# Mutations in a helical minibinder designed against Csm2

The starting design was a 65-residue minibinder that laid two helices against a helical surface of the CRISPR system Cms protein Csm2, from Candidatus Bipolaricaulota.

Target sequence: MQRYGQRGQRQTPSLVSDQEIEQIIAGDANKLVEVAERLGQDFAKDGQGVKKLSTSQIRNVFGEVKRLQMKGQFDQQAARELILLKPKLAYQAGRHDETKVPQLAEVLSNAIDRVGSDQRRFEHFVDFFEAILAYHRKHGGK

Starting binder sequence: MMSKELKKKLKDFMEAHEEFMKVEKEYKKAVKQGKGEEVKKKLKKADKIQDKKFDKYLELFVEEQ

Predicted structure:
């Protein structure tokens, strides 16, 4: 019950490290595929008291990300709009905290932090998000 | 560097996504007026169409990687 003050492992273990996220956003395609499959497979299953991911809870954020990509140029306005998806991700995480949505939202929010205003990094972020959802669907996710 | 086929699947998904967003706005308004049930069916249909287009896009995306 007193887990608020636990000093060893203070949080749910991460499925992906900050180093892996940086490698992916910087353009390491092999790491992108490896991690996206790991996450997608995990998110397709119930586990340890949390329910599997339903893509309906995140699909609208994905649609907005693709809308930004389809504009063609990742300018300052698009970079601002991308950052503003972080509160939307946090909202979904809070509403679905009995599912794997918070884990996905944390990964995506950390990845957004590494994009800045760099067009190549934005494209790598989009590839990563797409790959996670593709592998989730591949492993039976809905 | 998307293939023509992948661009078409993406366009199909984005059109269905925009339609879903439009219907979602209609649903929220209808709920405030106590008339949500009929629009809820329309919302479910739009969501199912969006989901099918999303699946087709993702399947081709994976195959082209």
């Amino acid at each position: 019950m007193q887990r608020y003050g636990q000093r060893g492992q203070r949080q749910t273990p991460s499925l992906v490290s900050d180093q892996e996220i940086e490698q992916i956003i910087a353009g390491d395609a092999n790491k992108l595929v490896e991690v996206a499959e790991r996450l997608g497979q995990d998110f397709a299953k119930d586990g340890q008291g949390v329910k599997k991911l339903s893509t309906s809870q995140i699909r609208n954020v994905f649609g907005e990300v693709k809308r930004l990509q389809m504009k063609g140029q990742f300018d300052q306005q698009a970079a601002r709009e991308l950052i503003l998806l972080k509160p939307k991700l946090a909202y979904q995480a809070g509403r679905h905290d009995e599912t794997k949505v918070p884990q996905l939202a944390e990964v995506l929010s950390n990845a957004i932090d590494r994009v800045g205003s760099d067009q190549r990094r934005f494209e790598h972020f989009v590839d990563f998000f797409e790959a996670i959802l593709a592998y989730h669907r591949k492993h039976g996710g809905k | 560097m998307m293939s023509k086929e992948l661009k078409k699947k993406l366009k199909d998904f984005m059109e269905a996504h925009e339609e879903f967003m439009k219907v979602e706005k209609e649903y929220k308004k209808a709920v405030k007026q106590g008339k949500g049930e009929e629009v809820k069916k329309k919302l479910k249909k739009a969501d199912k169409i969006q989901d099918k287009k999303f699946d087709k896009y993702l399947e081709l995306f994976v195959e082209e990687q």

On binder helix 1, L10, F13, M14 and H17 covered the target stretch from R59 to M70. On helix 2, D47, D51 and D55 formed salt bridges with target R59 or R137, and Q50 lay against target R59. Binder F54, Y57, L58, F61 and V62 continued the interface across target F62 and the segment from E130 to A134.

All structures and changes in binding described here were computed, not measured. Each variant was built on and compared with the template, meaning the best design up to that point.

## F54P/F61E

The modeled complex suggested that F54P/F61E greatly loosened binding. Binder F54 had rested against target R59, F62 and L133, and binder F61 against target E130 and A131, but the variant could not be placed reliably. Proline may have disrupted helix 2, and the new glutamate may have been repelled by target E130. Their effects could not be separated.

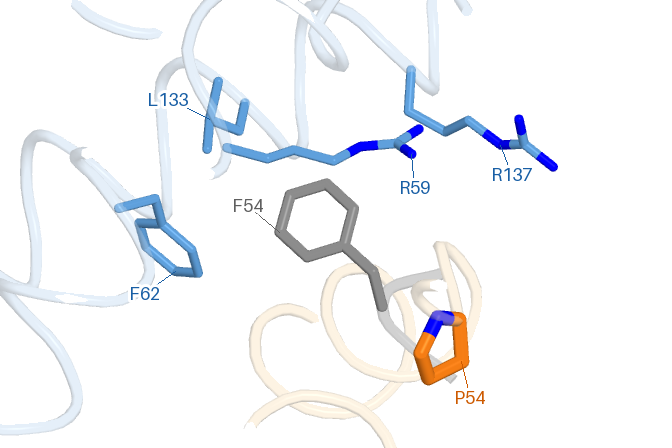
Binder F54P near target R59, F62, L133 and R137, with the old side chain in gray, the new one in orange and target residues in blue. In every panel, a dashed line is a polar contact in that particular model; some don't hold up in repeat predictions, and the text doesn't count them.

## L10F

Versus the template, L10F was probably the weaker binder. The leucine on helix 1 had touched target K66 and M70. With phenylalanine, the binder's position became uncertain, so the contacts offered no explanation, although a rigid ring may have been too bulky here.

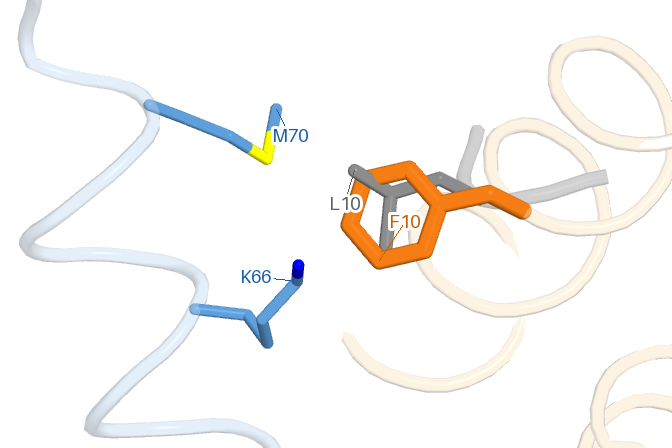
Binder L10F with target K66 and M70.

## H17W

The H17W variant was predicted to gain a great deal of affinity and became the template. Histidine on helix 1 had contacted target N60 and G63; tryptophan kept both and reached E64 and R67. A glycine leaves a shallow hollow on a helix surface, which the broad indole plausibly covered better. Elsewhere, binder Q50 gained hydrogen bonds to target R59 and N60, while a few interactions lapsed, including the salt bridge from binder D51 to target R137.

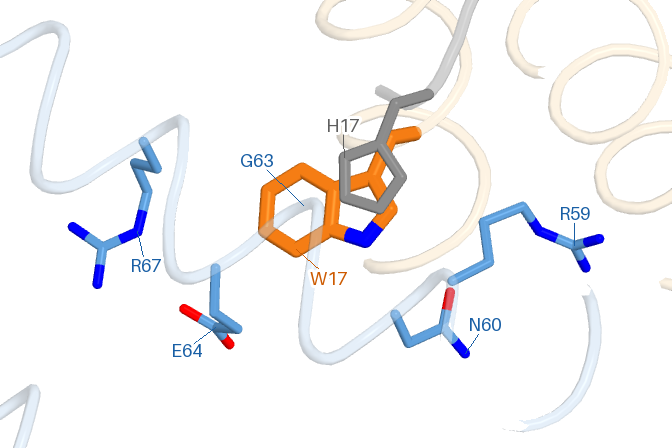
Binder H17W with target R59, N60, G63, E64 and R67.

## M21R

Modeling indicated that M21R loosened binding. The methionine, a helical turn beyond binder W17, had only grazed target N60 and E64, whereas arginine formed a salt bridge with E64. However, binder F13 lost contact with target G63, and binder Q50 lost its hydrogen bond to target N60. A peripheral charge pair may have been worth less than the fit it disturbed.

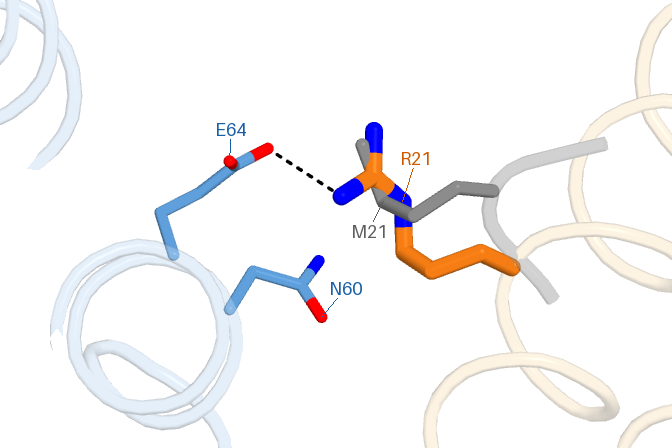
Binder M21R with target N60 and E64.

## W17M/D55E

W17M/D55E was probably a much weaker binder than the template. Methionine still touched target N60 and G63 but, like the original histidine, fell short of E64 and R67. On helix 2, E55 kept the salt bridge to target R137 that D55 had made. The lost indole was therefore the likelier cause, although neither mutation was tested alone.

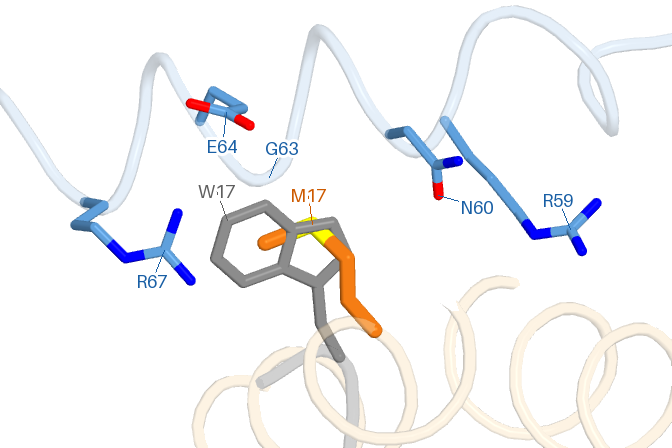
Binder W17M with target R59, N60, G63, E64 and R67.

## E15K

The E15K variant was expected to keep about the template's affinity and was not carried forward. Neither side chain at this helix 1 position engaged the target consistently, which probably explained why a charge reversal mattered so little.

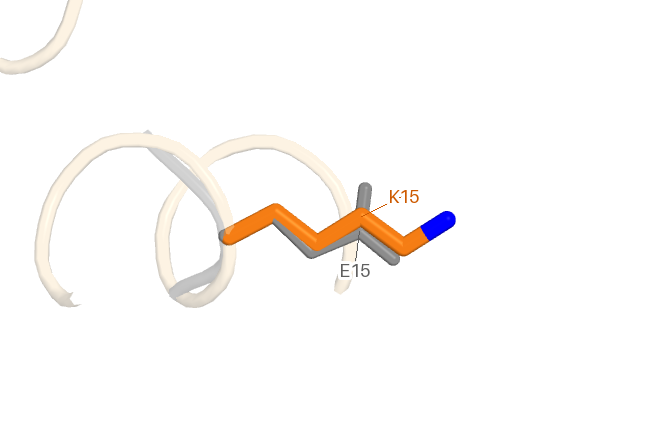
Binder E15K, with no target residue close enough to be drawn.

## F61N

The model suggested that F61N sharply loosened binding. Near the end of helix 2, the phenylalanine had lain across target E130 and A134, whereas asparagine only brushed E130. Across the interface, binder W17 also lost contact with target R67. The small amide apparently could not replace the ring's broad surface.

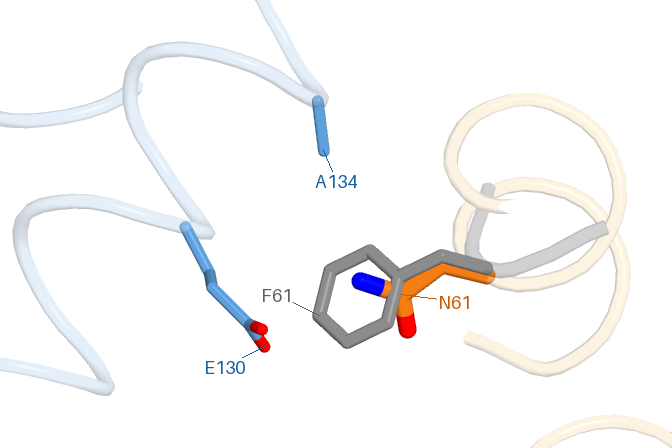
Binder F61N with target E130 and A134.

## Q50A

Q50A was probably a stronger binder than the template, and replaced it. The glutamine on helix 2 had hydrogen-bonded to target R59 and N60; alanine retained only a close contact with R59. In exchange, binder D47 gained a backbone hydrogen bond with target R59, and binder D51 and L58 reached target S56 and T55, respectively. The small, helix-favoring residue may have let helix 2 settle more snugly, outweighing the lost hydrogen bonds.

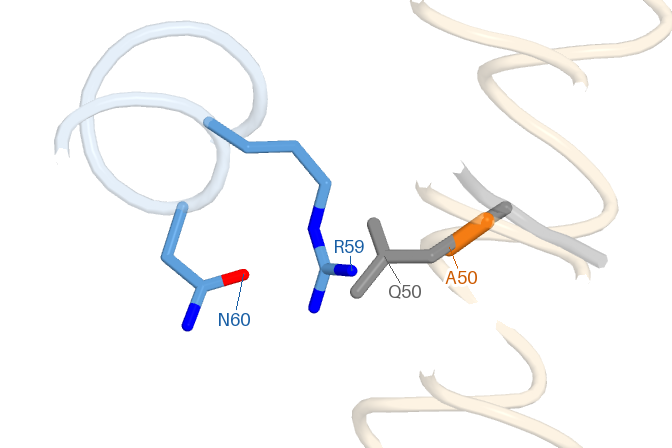
Binder Q50A with target R59 and N60.

## M14N/L58W

The M14N/L58W variant was predicted to lose much of its affinity. M14 on helix 1 had contacted target K66, R67 and M70, and L58 on helix 2 had touched target T55 and L133. No dependable arrangement emerged for the variant. Asparagine may have removed useful nonpolar surface, tryptophan may have crowded the interface, or both.

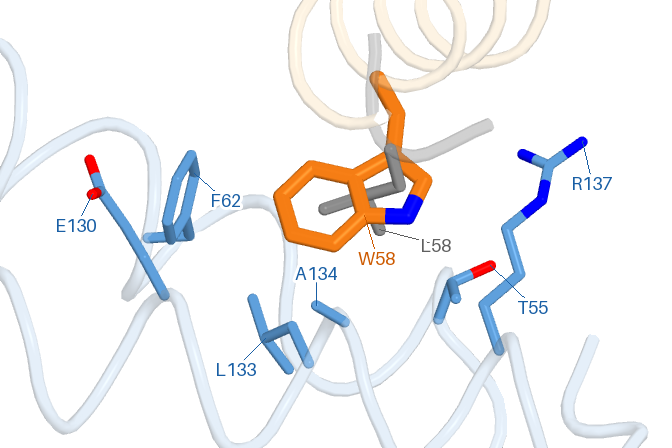
Binder L58W with target T55, F62, E130, L133, A134 and R137.

## Q65N

In the modeled complex, Q65N left binding essentially unchanged, and the template was retained. Neither amide made a lasting target contact from the binder's C-terminal loop. A salt bridge appeared between binder E18 and target R67, with no evident benefit.

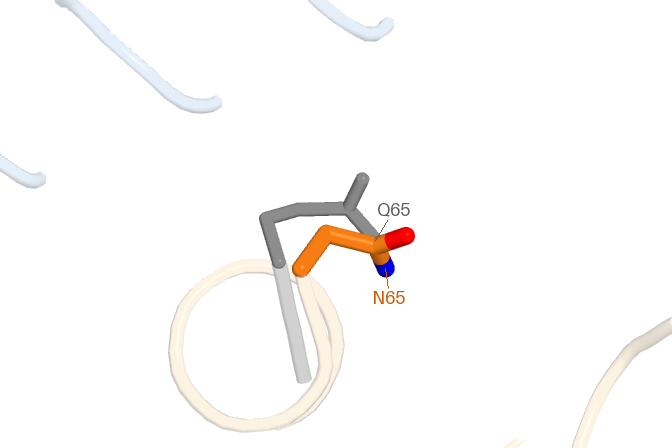
Binder Q65N, with no target residue near enough to be shown.

## E59Q/F61H

E59Q/F61H was probably about as good a binder as the template, and was not adopted. Binder Q59 kept the glutamate's contact with target R137 and added a hydrogen bond to it. Binder H61 exchanged the phenylalanine's contacts with target E130 and A134 for a hydrogen bond to E130. A polar ring may thus have served where asparagine had not, although E59Q could have masked a loss.

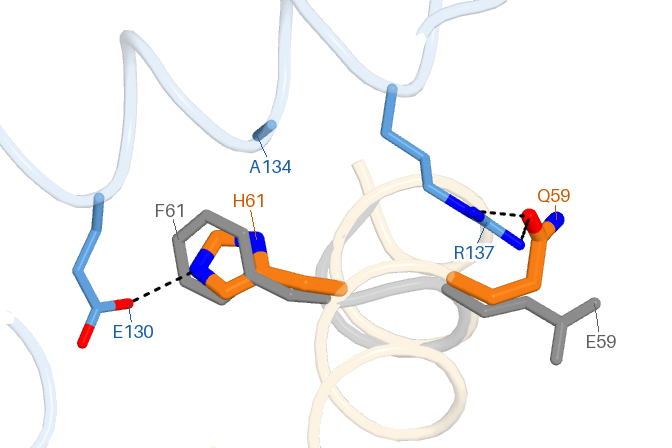
Binder F61H and E59Q with target E130, A134 and R137.

## D47Y/F54E

The D47Y/F54E variant was expected to suffer a large loss of affinity. Binder D47 had held target R59 through a salt bridge and a backbone hydrogen bond, while binder F54 had nestled among target T55, R59 and F62. The variant's placement was too uncertain to interpret. Removing the charge pair and putting an acid in an aromatic's place could each have contributed.

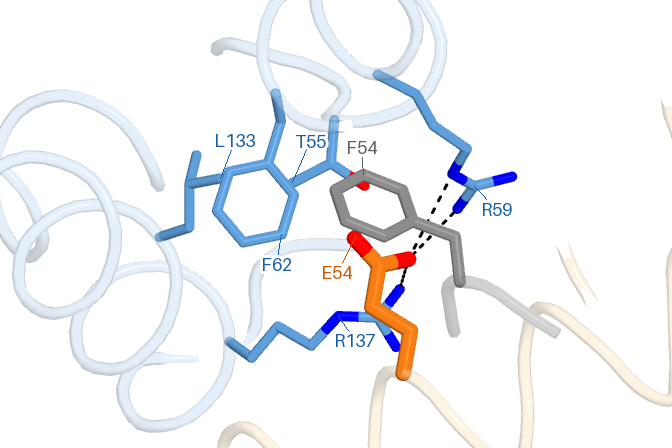
Binder F54E with target T55, R59, F62, L133 and R137.

## E59D/V62A

The modeled complex suggested that E59D/V62A tightened binding, and both mutations entered the template. Binder E59 had simply leaned against target R137, whereas the shorter aspartate formed a salt bridge with it. Binder A62 preserved the valine's contacts with target A134 and R137, and binder L58 now reached R137 as well. Shorter side chains may have suited this end of helix 2, but neither mutation could be credited alone.

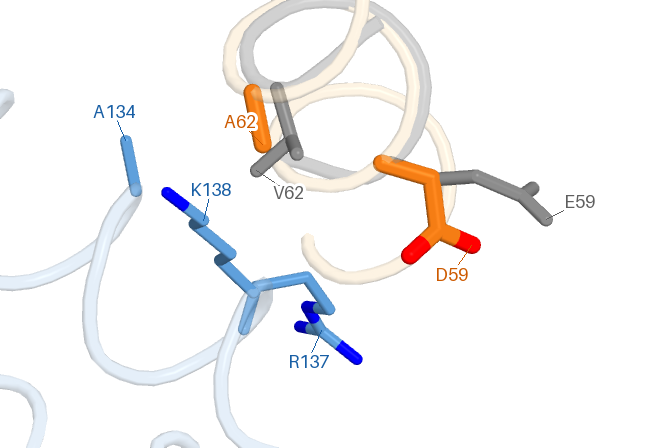
Binder V62A and E59D with target A134, R137 and K138.

## Q65N with E59D/V62A in the template

Versus the updated template, Q65N was probably an equally good binder, and it was not kept. The glutamine had skimmed target A134, while asparagine made a backbone hydrogen bond with target K138, which binder A62 also touched. Such contacts at a presumably mobile chain end seemed to count for little.

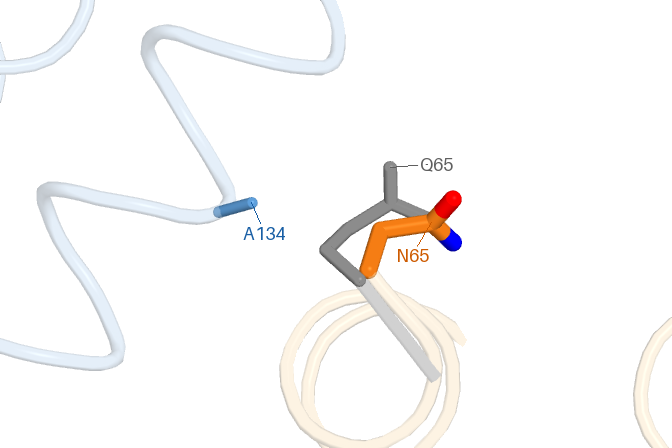
Binder Q65N with target A134.

## D51M/F54L

The D51M/F54L variant was predicted to lose affinity. Binder M51 touched target S56 and R59 but could not reproduce the aspartate's salt bridge to R59. Binder L54 kept the phenylalanine's contacts with target R59 and F62 but missed T55. The lost charge, the smaller hydrophobic surface or both may have been responsible.

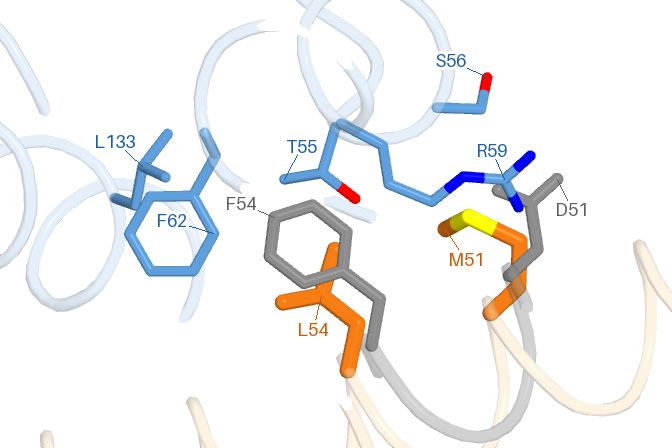
Binder F54L and D51M with target T55, S56, R59, F62 and L133.

## A62I

Modeling suggested that A62I loosened binding. Isoleucine retained the alanine's contacts with target A134 and R137 and added K138, but binder L58 lost touch with target T55 and R137. The branched side chain may have propped helix 2 away from the target, consistent with the predicted gain when alanine had replaced valine in the double mutant.

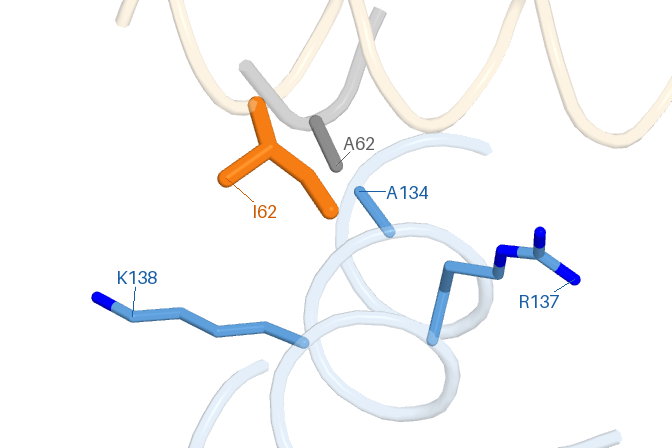
Binder A62I with target A134, R137 and K138.

## K41E/A50H

K41E/A50H was probably a far weaker binder than the template. Binder position 41, on helix 2, had no persistent target contact with either side chain. H50 added a hydrogen bond to target R59, which alanine had only touched, but binder F13 and D51 lost their respective contacts with target R59 and S56. Crowding at position 50 would fit the earlier preference for alanine over glutamine, although an effect of K41E could not be excluded.

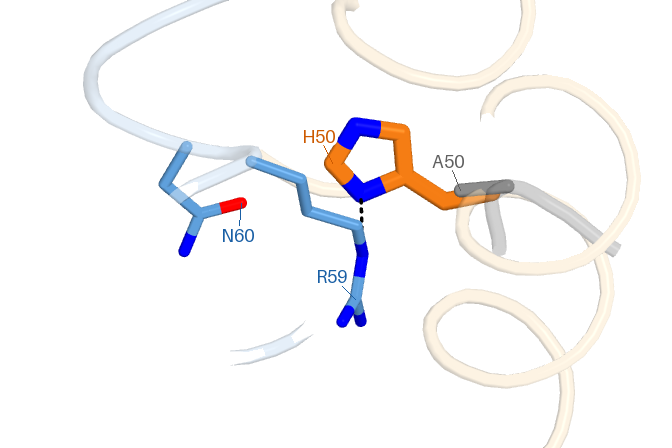
Binder A50H with target R59 and N60.

## Q65M

The Q65M variant was expected to roughly match the template's affinity and was not adopted. Methionine spread over target A134, Y135 and K138, where glutamine had only skimmed A134. Binder D51 and L58 lost their respective contacts with target S56 and R137, possibly offsetting any gain at the terminus.

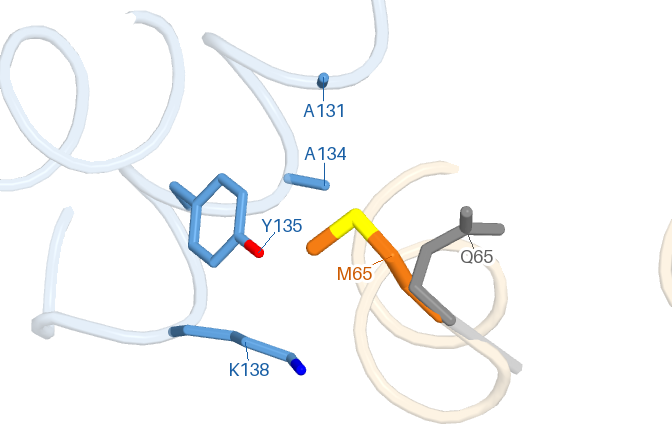
Binder Q65M with target A131, A134, Y135 and K138.

## Final design and the preferences of the target

The best design carried H17W/Q50A/E59D/V62A. Its interface was modeled with confidence, and it was predicted to bind far more strongly than the starting design.

Final binder sequence: MMSKELKKKLKDFMEAWEEFMKVEKEYKKAVKQGKGEEVKKKLKKADKIADKKFDKYLDLFAEEQ

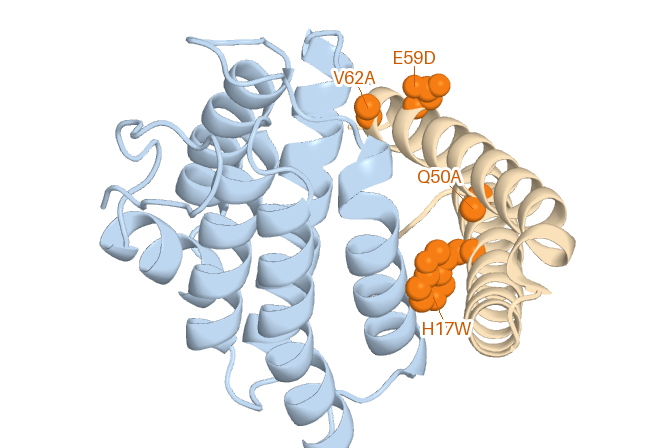
The whole final complex, with the target in pale blue, the binder in pale orange and side chains that differ from the start as orange spheres.

On binder helix 1, the predictions favored a large aromatic at position 17, covering target G63 and extending from N60 to R67. Beside it, binder L10, F13 and M14 supplied nonpolar contacts along the same target helix.

On helix 2, the favored design paired binder D47 and D51 with target R59, and binder D55 and D59 with target R137. Alongside these acids ran a hydrophobic ridge of F54, Y57, L58 and F61, with Y57 hydrogen-bonded to target E130. Most of these residues were changed only in pairs or not at all, so their individual importance remained uncertain. Position 61 appeared to need a ring, with histidine tolerated alongside E59Q. Alanine was preferred at binder position 50, facing target R59, and at position 62, facing target A134.

The predictions argued against extra bulk at binder positions 10, 50 and 62, arginine at 21, and variants that stripped the aromatic rings from 17, 54 or 61. The mutations tried at 15 and 65 made little difference. Overall, they favored close helix packing flanked by acids for target R59 and R137, and did not reward extra hydrogen bonds or salt bridges that came at the expense of that fit.